# Mutations in a minibinder against an L,D-TPase catalytic domain-containing protein

The target was an L,D-TPase catalytic domain-containing protein from Pseudomonadota.

Target sequence: MEIVVSPEGWIDWGAGRRRCALGKGGVRPDKREGDGATPAGRFPLRRALYRPDHGPAPATALPCAAIAPEDGWGDDPADPAAYNRPVRLPHPARHERMWRDDALYDLVIVIGHNDDPPVPGLGSAVFVHLARPDWGPTEGCVALTRADMLELLAAAAPGDALVVMQP

Starting binder sequence: DEFFDFADEKGYYSKAKARRFLKEAEEQLRIFEKVGKRRGNPAYGKRLRRNFERNARRFRAILAR

Computed backbone of the complex, before any changes:
């Protein structure tokens, strides 16, 4: 199954067009770390993550794991060994905390952007996650409502891909 | 499974949360049954249904405490 994302801000996995938020830098094929862009291209779905204190494990055929308070994600190009990879906190180099203070990472799909192997500087931590209540832009992720994410996760399986259309 | 037991041991589940999460788990089962038919794998469907039903039963047990 291909999950299509348009530069105009819709997502469709065969269930009709749904709204999504995209990176504040728009859609770009040549994403770089920190540019705020959503990468154009085809990205395999790797696994789902969820906050076990904010909801039940989602319905999905994807590999699925709970987020823990000690979960980070490396985003420092100067730390190539951890760049665009899970890290255990505390971690000495720059990273994200996956256990956020808001609801954005309550449900996450990890996709195959710059991950085989990661190349430092070409972008990190590009996920599908939950949209802000005000639908503000992301830093490069694709964001949709909790209801739509649960439906997407129920449809998703290993071998499926996110396809972000060229602008 | 391991995700439920971990969260329960950490004290994440109040009765109010368990009631809310039970409702969401039951809704996810309904969504899965509509969508899972399109994927066409009986072993996949049976395993995921058992997992949902187990999670729903666990949240009901929290409500009964």
């Amino acid at each position: 199954m291909e999950i299509v994302v348009s530069p105009e801000g819709w997502i469709d996995w065969g269930a009709g067009r749904r709204r999504c938020a995209l990176g504040k830098g728009g859609v770009r094929p040549d994403k770089r770390e920190g540019d705020g862009a959503t990468p154009a291209g085809r990205f395999p779905l790797r696994r789902a993550l969820y906050r076990p204190d904010h909801g039940p494990a989602p319905a999905t055929a994807l590999p699925c794991a709970a987020i823990a308070p000690e979960d980070g994600w490396g985003d420092d190009p100067a730390d190539p060994a951890a760049y665009n990879r899970p890290v255990r906190l505390p971690h000495p180099a720059r990273h994200e905390r996956m256990w956020r203070d808001d609801a954005l990472y309550d449900l996450v799909i990890v996709i195959g952007h710059n991950d085989d192997p990661p190349v430092p500087g070409l972008g990190s931590a590009v996920f599908v996650h939950l949209a802000r209540p005000d639908w503000g832009p992301t830093e490069g992720c694709v964001a949709l409502t909790r209801a739509d994410m649960l439906e997407l996760l129920a449809a998703a399986a290993p071998g499926d891909a996110l396809v972000v259309m060229q602008p | 499974d391991e995700f439920f037991d971990f969260a329960d041991e950490k004290g994440y589940y109040s009765k109010a949360k368990a009631r809310r999460f039970l409702k969401e788990a039951e809704e996810q089962l309904r969504i899965f049954e509509k969508v899972g038919k399109r994927r066409g794998n009986p072993a996949y469907g049976k395993r995921l249904r058992r997992n949902f039903e187990r999670n729903a039963r666990r949240f009901r047990a929290i409500l009964a405490r």

All structures and changes in binding were computed predictions, and none was checked by experiment.

## Along the target loop from Pro52 to Ala59

Design 1 changed binder tyrosine 12 to arginine, in a loop where the tyrosine lay against target Pro52, Asp53 and Trp99. It was predicted to bind worse than the starting binder, which served as the reference, the best design so far and the basis for further mutations. The variant could not be placed reliably on the target. Arginine might have paired with Asp53, but probably lacked the broad ring surface that suits proline and tryptophan.

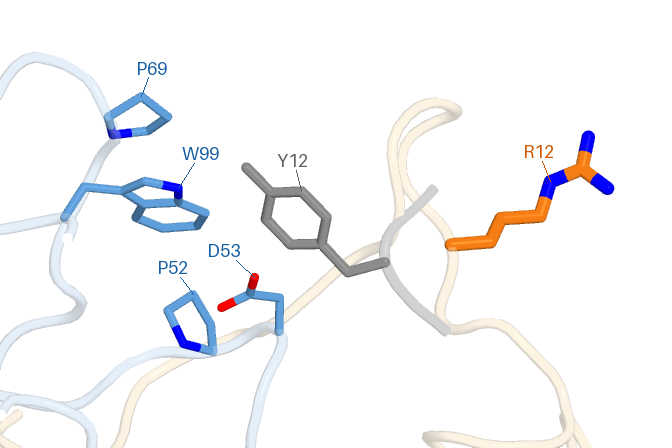
Tyrosine 12 (old side chain, gray) to arginine (new, orange), overlaid on the reference pose, with target Pro52, Asp53, Pro69 and Trp99 in blue. These views use one predicted model apiece and draw its polar contacts as dashes; only those that persist from model to model count as bonds in the text.

In design 2, the mutation was phenylalanine 52 to tyrosine in binder helix 3, where the ring touched target Ala59. The change was predicted to be neutral and was not kept. The tyrosine made no consistent contact, while binder Val35 reached target Ala154 and binder Tyr44 hydrogen-bonded to that residue's backbone. These gains may have offset the loss.

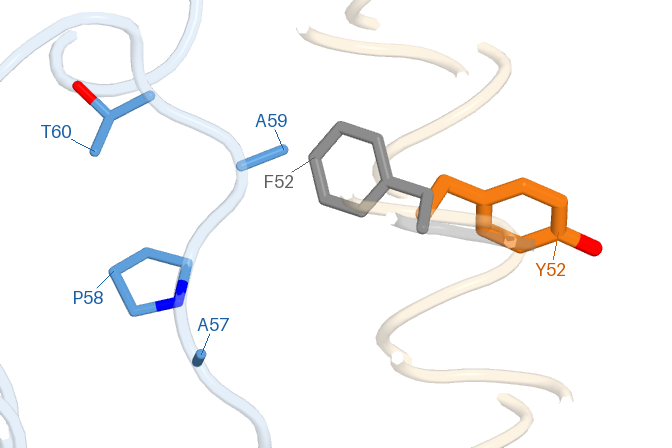
Binder phenylalanine 52 to tyrosine, with target Ala57, Pro58, Ala59 and Thr60.

Design 3 changed phenylalanine 21 to leucine in binder helix 2, replacing a ring that spanned target Asp53, His54, Gly55 and Pro56. It came out behind in the prediction and was dropped. No dependable pose emerged, but a smaller, branched side chain would plausibly cover this stretch of loop less well than a flat ring.

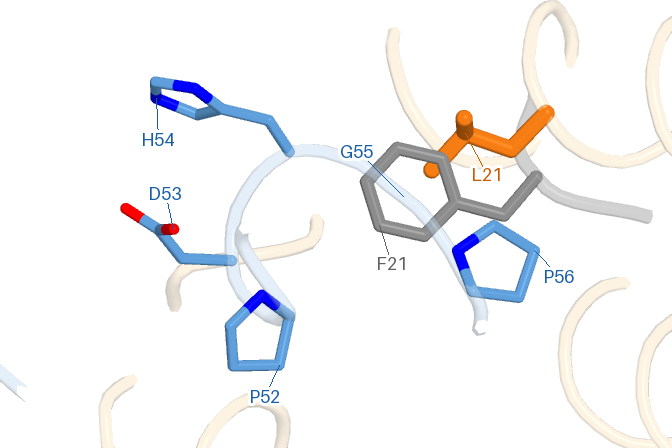
Phenylalanine 21 to leucine, beside the target loop from Pro52 to Pro56.

## Binder helix 2 and the segment before it

Design 4 changed isoleucine 31 to leucine, at a helix 2 position resting against Glu151 in a target helix. It was predicted to bind far better and became the reference. Leu31 touched target Ala154 as well as Glu151, and binder Val35 also gained contact with Ala154. The two side chains are the same size, so shape was the likely cause: leucine branches farther from the backbone, which may have improved the fit, and it generally suits helices better.

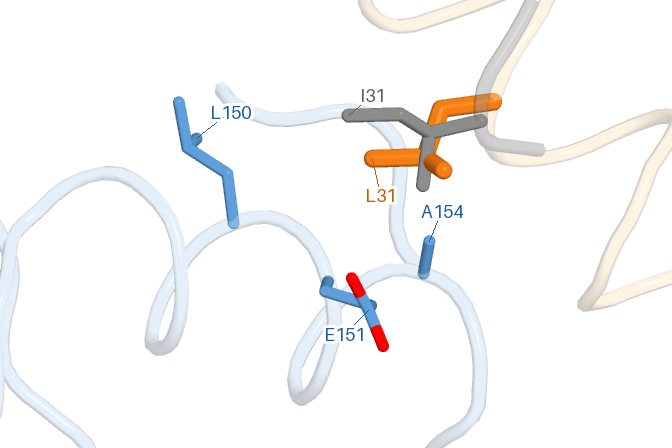
Isoleucine 31 to leucine, with target Leu150, Glu151 and Ala154.

Design 5 combined phenylalanine 3 to tyrosine, in binder helix 1, with phenylalanine 21 to tyrosine. The first ring had touched target Ala66, and the second Asp53 through Pro56. The pair was predicted to be strongly deleterious and was discarded. Tyr3 stayed on Ala66, while Tyr21 lost Asp53 but hydrogen-bonded to the backbone of target His54. Binder Arg39 also gained a hydrogen bond to the backbone of target Ala155. These contacts did not explain so large a decline, and neither mutation could be singled out.

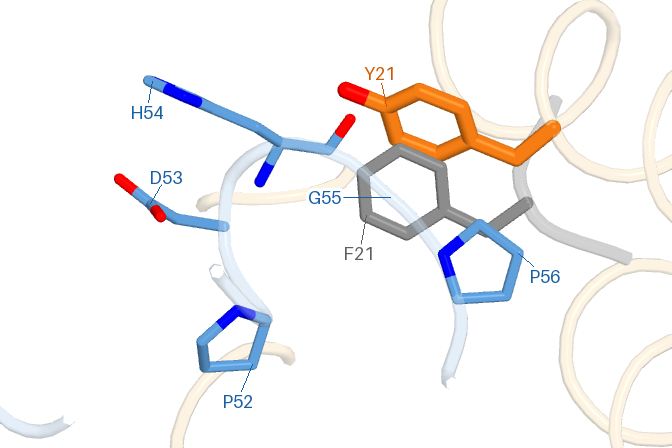
Phenylalanine 21 to tyrosine, with target Pro52 through Pro56.

Design 6 changed binder phenylalanine 3 to methionine, again at the contact with target Ala66. The prediction put it level with the reference, which was retained. Methionine kept the contact, suggesting that this site did not require an aromatic ring.

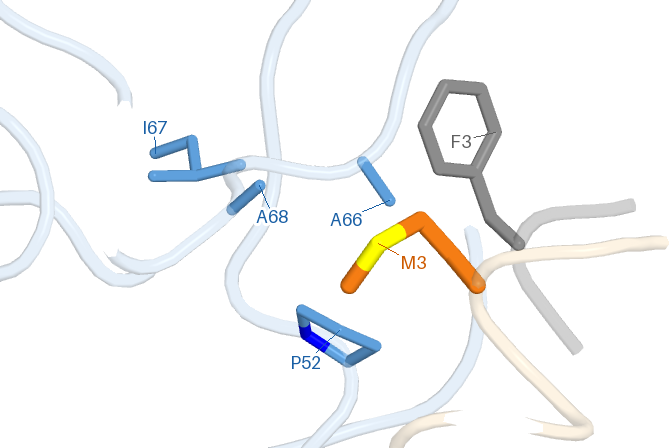
Phenylalanine 3 to methionine, with target Pro52, Ala66, Ile67 and Ala68.

Two binder mutations made up design 7: tyrosine 12 to isoleucine and, in helix 2, phenylalanine 32 to asparagine. Tyr12 had touched target Asp53 and Trp99, and Phe32 had covered target Ala59, Thr60 and Ala154. The design was predicted to bind worse and was set aside. Ile12 retained only Asp53, and Asn32 only Ala59, with a new hydrogen bond to its backbone. The salt bridge from binder Glu24 to target Arg146 also disappeared. Reduced nonpolar coverage at either mutated site could have been responsible.

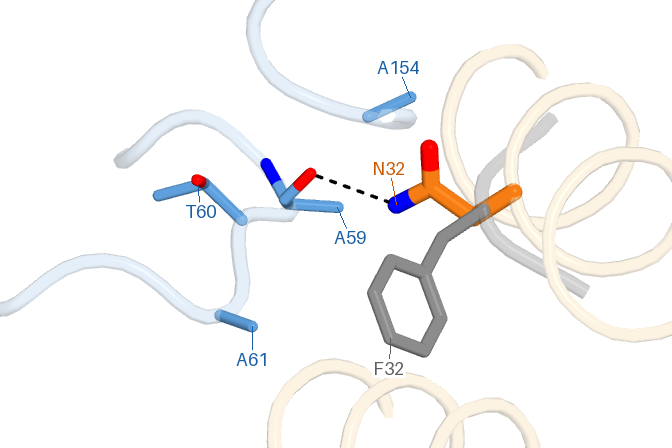
Phenylalanine 32 to asparagine, with target Ala59, Thr60, Ala61 and Ala154.

## The target-facing side of helix 2

Design 8 changed binder glutamine 28 to glutamate. The glutamine had hydrogen-bonded to the backbone of target Ala59 and leaned on Leu150. This design came out far behind in the prediction, so Gln28 stayed. Its pose was uncertain. Glutamate has nearly the same shape but cannot donate a hydrogen bond when charged, and it may have brought an unpaired charge into a sheltered site.

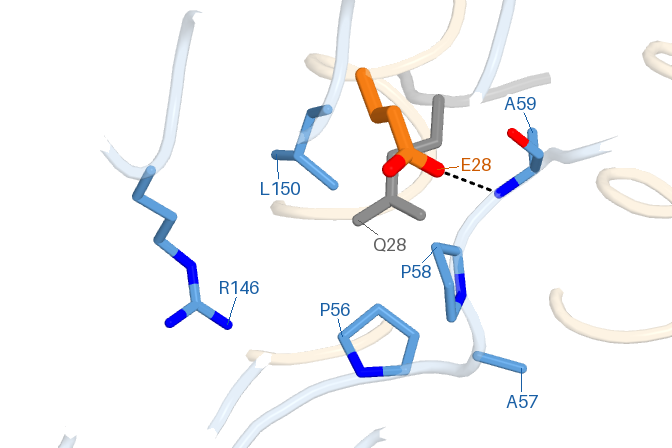
Glutamine 28 to glutamate, with target Pro56 through Ala59, Arg146 and Leu150.

In design 9, binder lysine 17 to glutamine replaced a residue that hydrogen-bonded to the backbone of target Asp53. The mutation was predicted to be strongly deleterious and was not adopted. Glutamine preserved the bond, and binder Arg39 gained contact with target Met1, so the contacts left the result unexplained. One possibility was that lysine's positive charge mattered near the acidic Asp53.

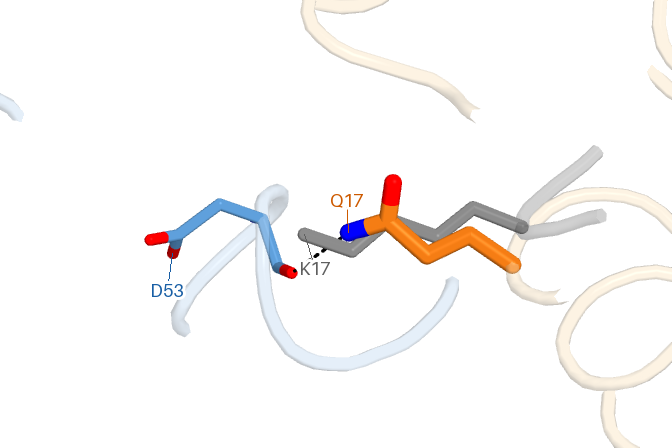
Lysine 17 to glutamine, beside target Asp53.

Design 10 changed binder leucine 31 to phenylalanine, where leucine met target Glu151 and Ala154. It was predicted to bind far worse, leaving the reference unchanged. No reliable arrangement of the complex was obtained. The rigid ring may have been too bulky for the space between the binder and target helices.

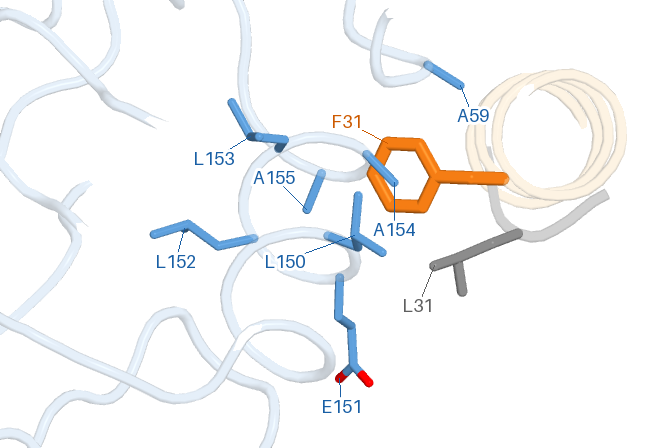
Leucine 31 to phenylalanine, overlaid on the reference pose, with target Ala59 and Leu150 through Ala155.

Design 11 altered the same contact with target Glu151 and Ala154, changing leucine 31 to threonine. It fell behind in the prediction and was dropped. Threonine only grazed Ala154, and was probably too short and polar to replace leucine's packing.

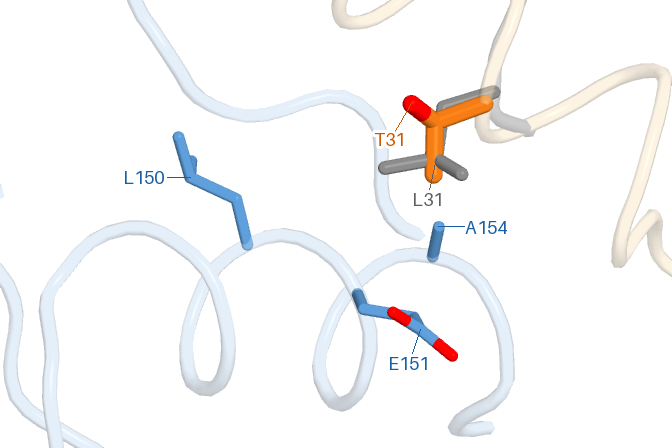
Leucine 31 to threonine, with target Leu150, Glu151 and Ala154.

Design 12 paired binder glutamate 24 to asparagine with arginine 39 to serine. Glu24 had touched target Pro56 and formed a salt bridge with Arg146, while Arg39 had formed one with target Asp160. Predicted binding was far worse, and neither mutation was kept. The variant had no trustworthy pose. Removing the binder's charge from both salt bridges was a plausible cause, although the share of each mutation was unknown.

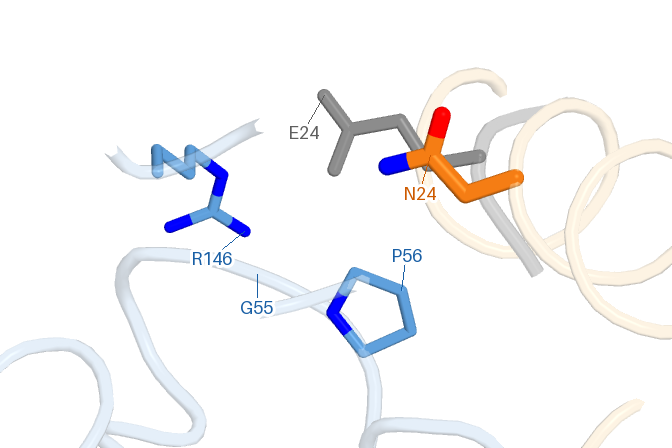
Glutamate 24 to asparagine, overlaid on the reference pose, with target Gly55, Pro56 and Arg146.

## Helix 1 and the target strand at Ala66

Design 13 changed binder phenylalanine 3 to proline, removing the ring that rested on target Ala66. The mutation was predicted to be deleterious and was discarded. The binder shifted, Pro3 only brushed target Tyr50, and binder Tyr12 lost target Trp99. Proline's constrained backbone may have altered how the start of helix 1 sat on the target.

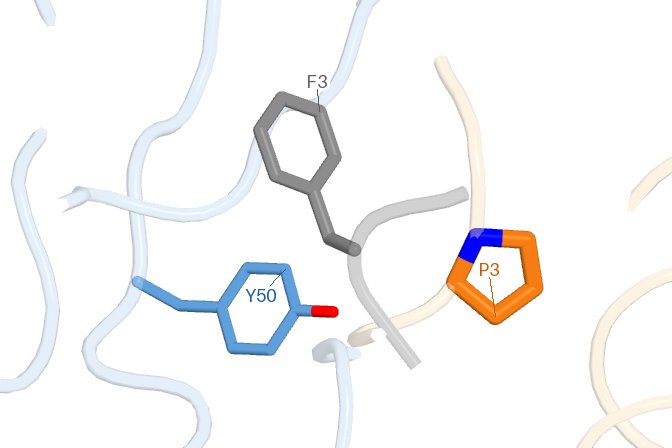
Phenylalanine 3 to proline near target Tyr50, with the reference binder overlaid on the new pose.

At the same contact with target Ala66, design 14 changed phenylalanine 3 to aspartate. It was predicted to bind about as well as the reference and did not replace it. Asp3 touched Ala66 and hydrogen-bonded to its backbone. Binder Phe6 and Ala7 reached target Ala68 and Pro52, respectively, while binder Glu24 lost its salt bridge to target Arg146. The gains and losses may have balanced.

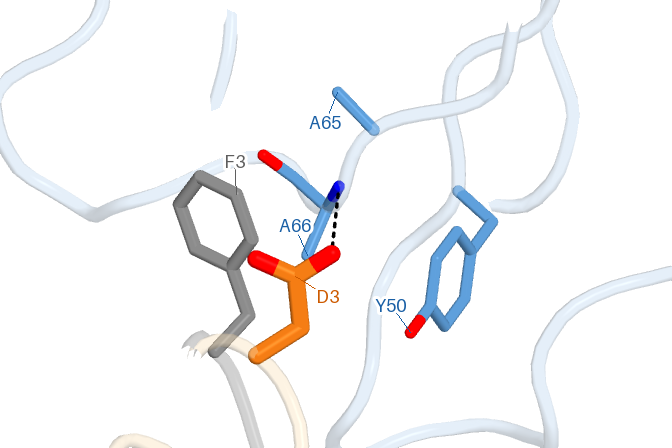
Phenylalanine 3 to aspartate, with target Tyr50, Ala65 and Ala66.

Design 15 combined phenylalanine 3 to leucine with alanine 7 to leucine, both in binder helix 1. Phe3 had touched target Ala66, whereas Ala7 had no stable partner in the reference. The design came out ahead in the prediction and became the reference. Leu3 contacted target Ala66 and Ala68, and Leu7 reached target Pro52 and Trp99. Filling the space beside those two rings probably helped, though neither mutation was examined alone.

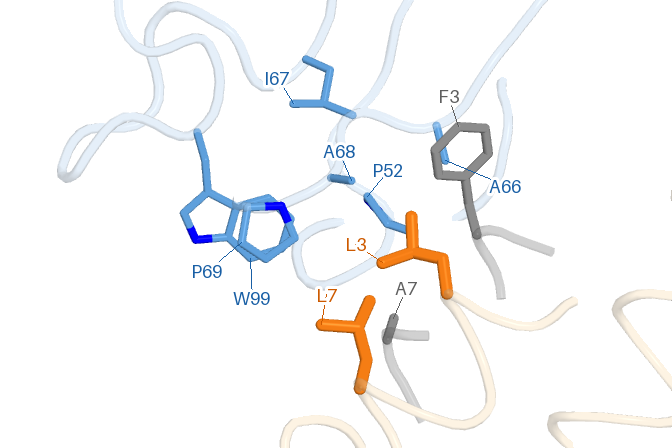
Phenylalanine 3 to leucine and alanine 7 to leucine, with the earlier binder overlaid on the new pose, beside target Pro52, Ala66 through Pro69 and Trp99.

## Helices 2 and 3

Design 16 changed binder phenylalanine 21 to tyrosine on its own, where the ring covered target Asp53 through Pro56. The mutation was predicted to be neutral, and Phe21 was retained. Tyr21 kept those contacts and hydrogen-bonded to the Asp53 backbone, while binder Lys17 lost its bond there and binder Phe4 reached target Pro52. One hydrogen bond may simply have replaced another. Because helix 1 had changed since design 5, this did not establish that Tyr3 had caused that earlier decline.

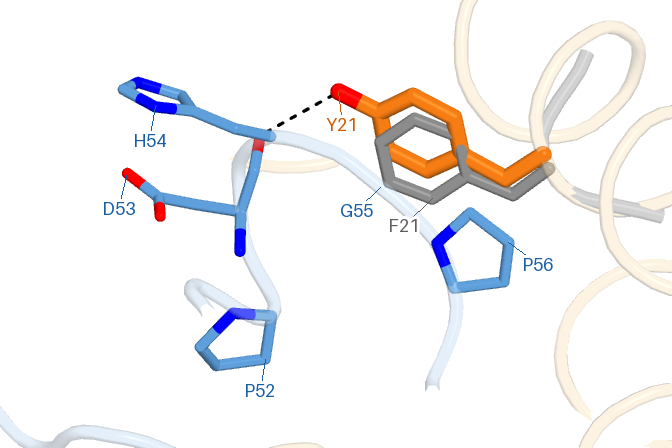
Phenylalanine 21 to tyrosine, alongside target Pro52, Asp53, His54, Gly55 and Pro56.

Design 17 carried leucine 29 to isoleucine and arginine 39 to glutamate in binder helix 2. Leu29 had made marginal contact with target Ala59, and Arg39 had formed the salt bridge with target Asp160. The prediction placed the design far behind, and it was dropped. Its position on the target was unresolved. Repulsion between Glu39 and Asp160 was a likely contributor, consistent with design 12, but neither design isolated position 39.

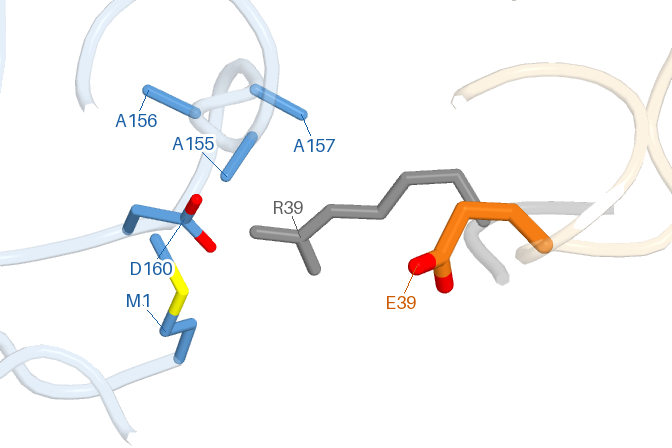
Arginine 39 to glutamate, overlaid on the reference pose, with target Met1, Ala155 through Ala157 and Asp160.

Design 18 changed binder leucine 31 to lysine, at the contact with target Glu151 and Ala154. It was predicted to bind worse, so Leu31 stayed. Despite their opposite charges, lysine scarcely met Glu151, and the Ala154 contact was lost. Together with the isoleucine, phenylalanine and threonine variants, this suggested a site that favored a nonpolar side chain of a particular shape.

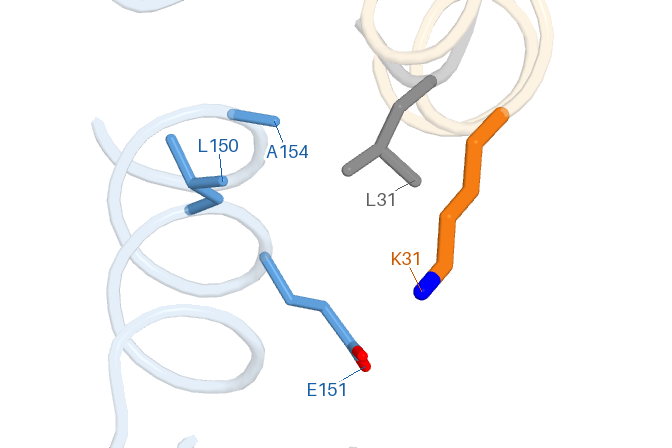
Leucine 31 to lysine, with target Leu150, Glu151 and Ala154.

Design 19 changed leucine 48 to valine in binder helix 3, where leucine lay against target Ala59 and Thr60. The mutation was predicted to be beneficial and was kept. Valine touched the same residues, so its contacts did not explain the gain. The shorter side chain may have let the helix settle more comfortably against the target loop.

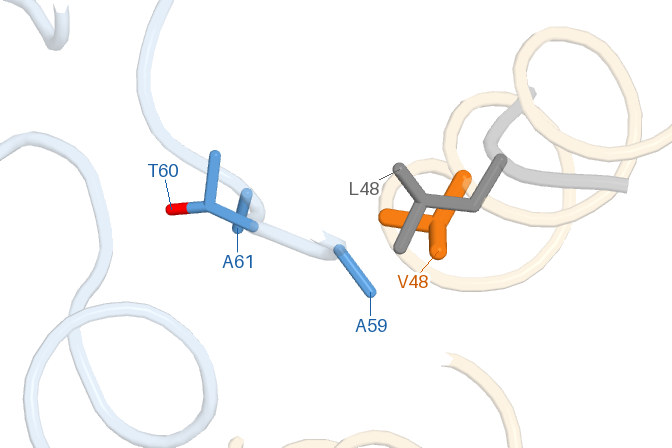
Leucine 48 to valine, with target Ala59, Thr60 and Ala61.

## The interface as a whole

Design 19 was the best overall. It carried isoleucine 31 to leucine, phenylalanine 3 to leucine, alanine 7 to leucine and leucine 48 to valine. It was predicted to bind far better than the starting binder, and its interface was modelled with confidence.

Final binder sequence: DELFDFLDEKGYYSKAKARRFLKEAEEQLRLFEKVGKRRGNPAYGKRVRRNFERNARRFRAILAR

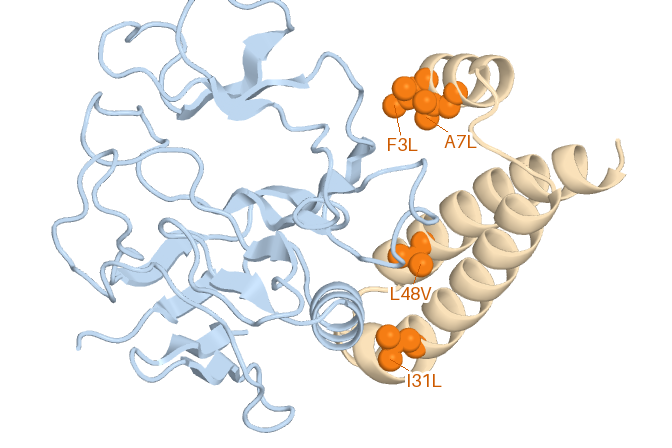
The final complex, with the target in pale blue, the binder in pale orange and the side chains that differ from the start as orange spheres.

The predictions favored closely fitted nonpolar side chains against two target surfaces, the loop from Pro52 to Ala61 and the helix around Leu150 to Ala155. Binder position 31 showed the clearest preference, with leucine ahead of isoleucine, phenylalanine, threonine and lysine. Valine was preferred to leucine at position 48, and leucines at 3 and 7 were favored as a pair. Position 3 also tolerated methionine and aspartate, but not proline. Along the target loop, the predictions favored aromatic rings: tyrosine at binder position 12 and phenylalanine at 21, where tyrosine alone was neutral.

Among polar binder residues, the predictions strongly favored keeping Lys17 and Gln28, even over substitutes of similar size. They also supported keeping Glu24, Phe32 and Arg39, although that evidence came only from paired mutations. They disfavored shrinking the aromatic contacts with the target loop, placing a negative charge at position 28, and combining tyrosines at 3 and 21. A new hydrogen bond to the target backbone was not in itself enough to improve predicted binding.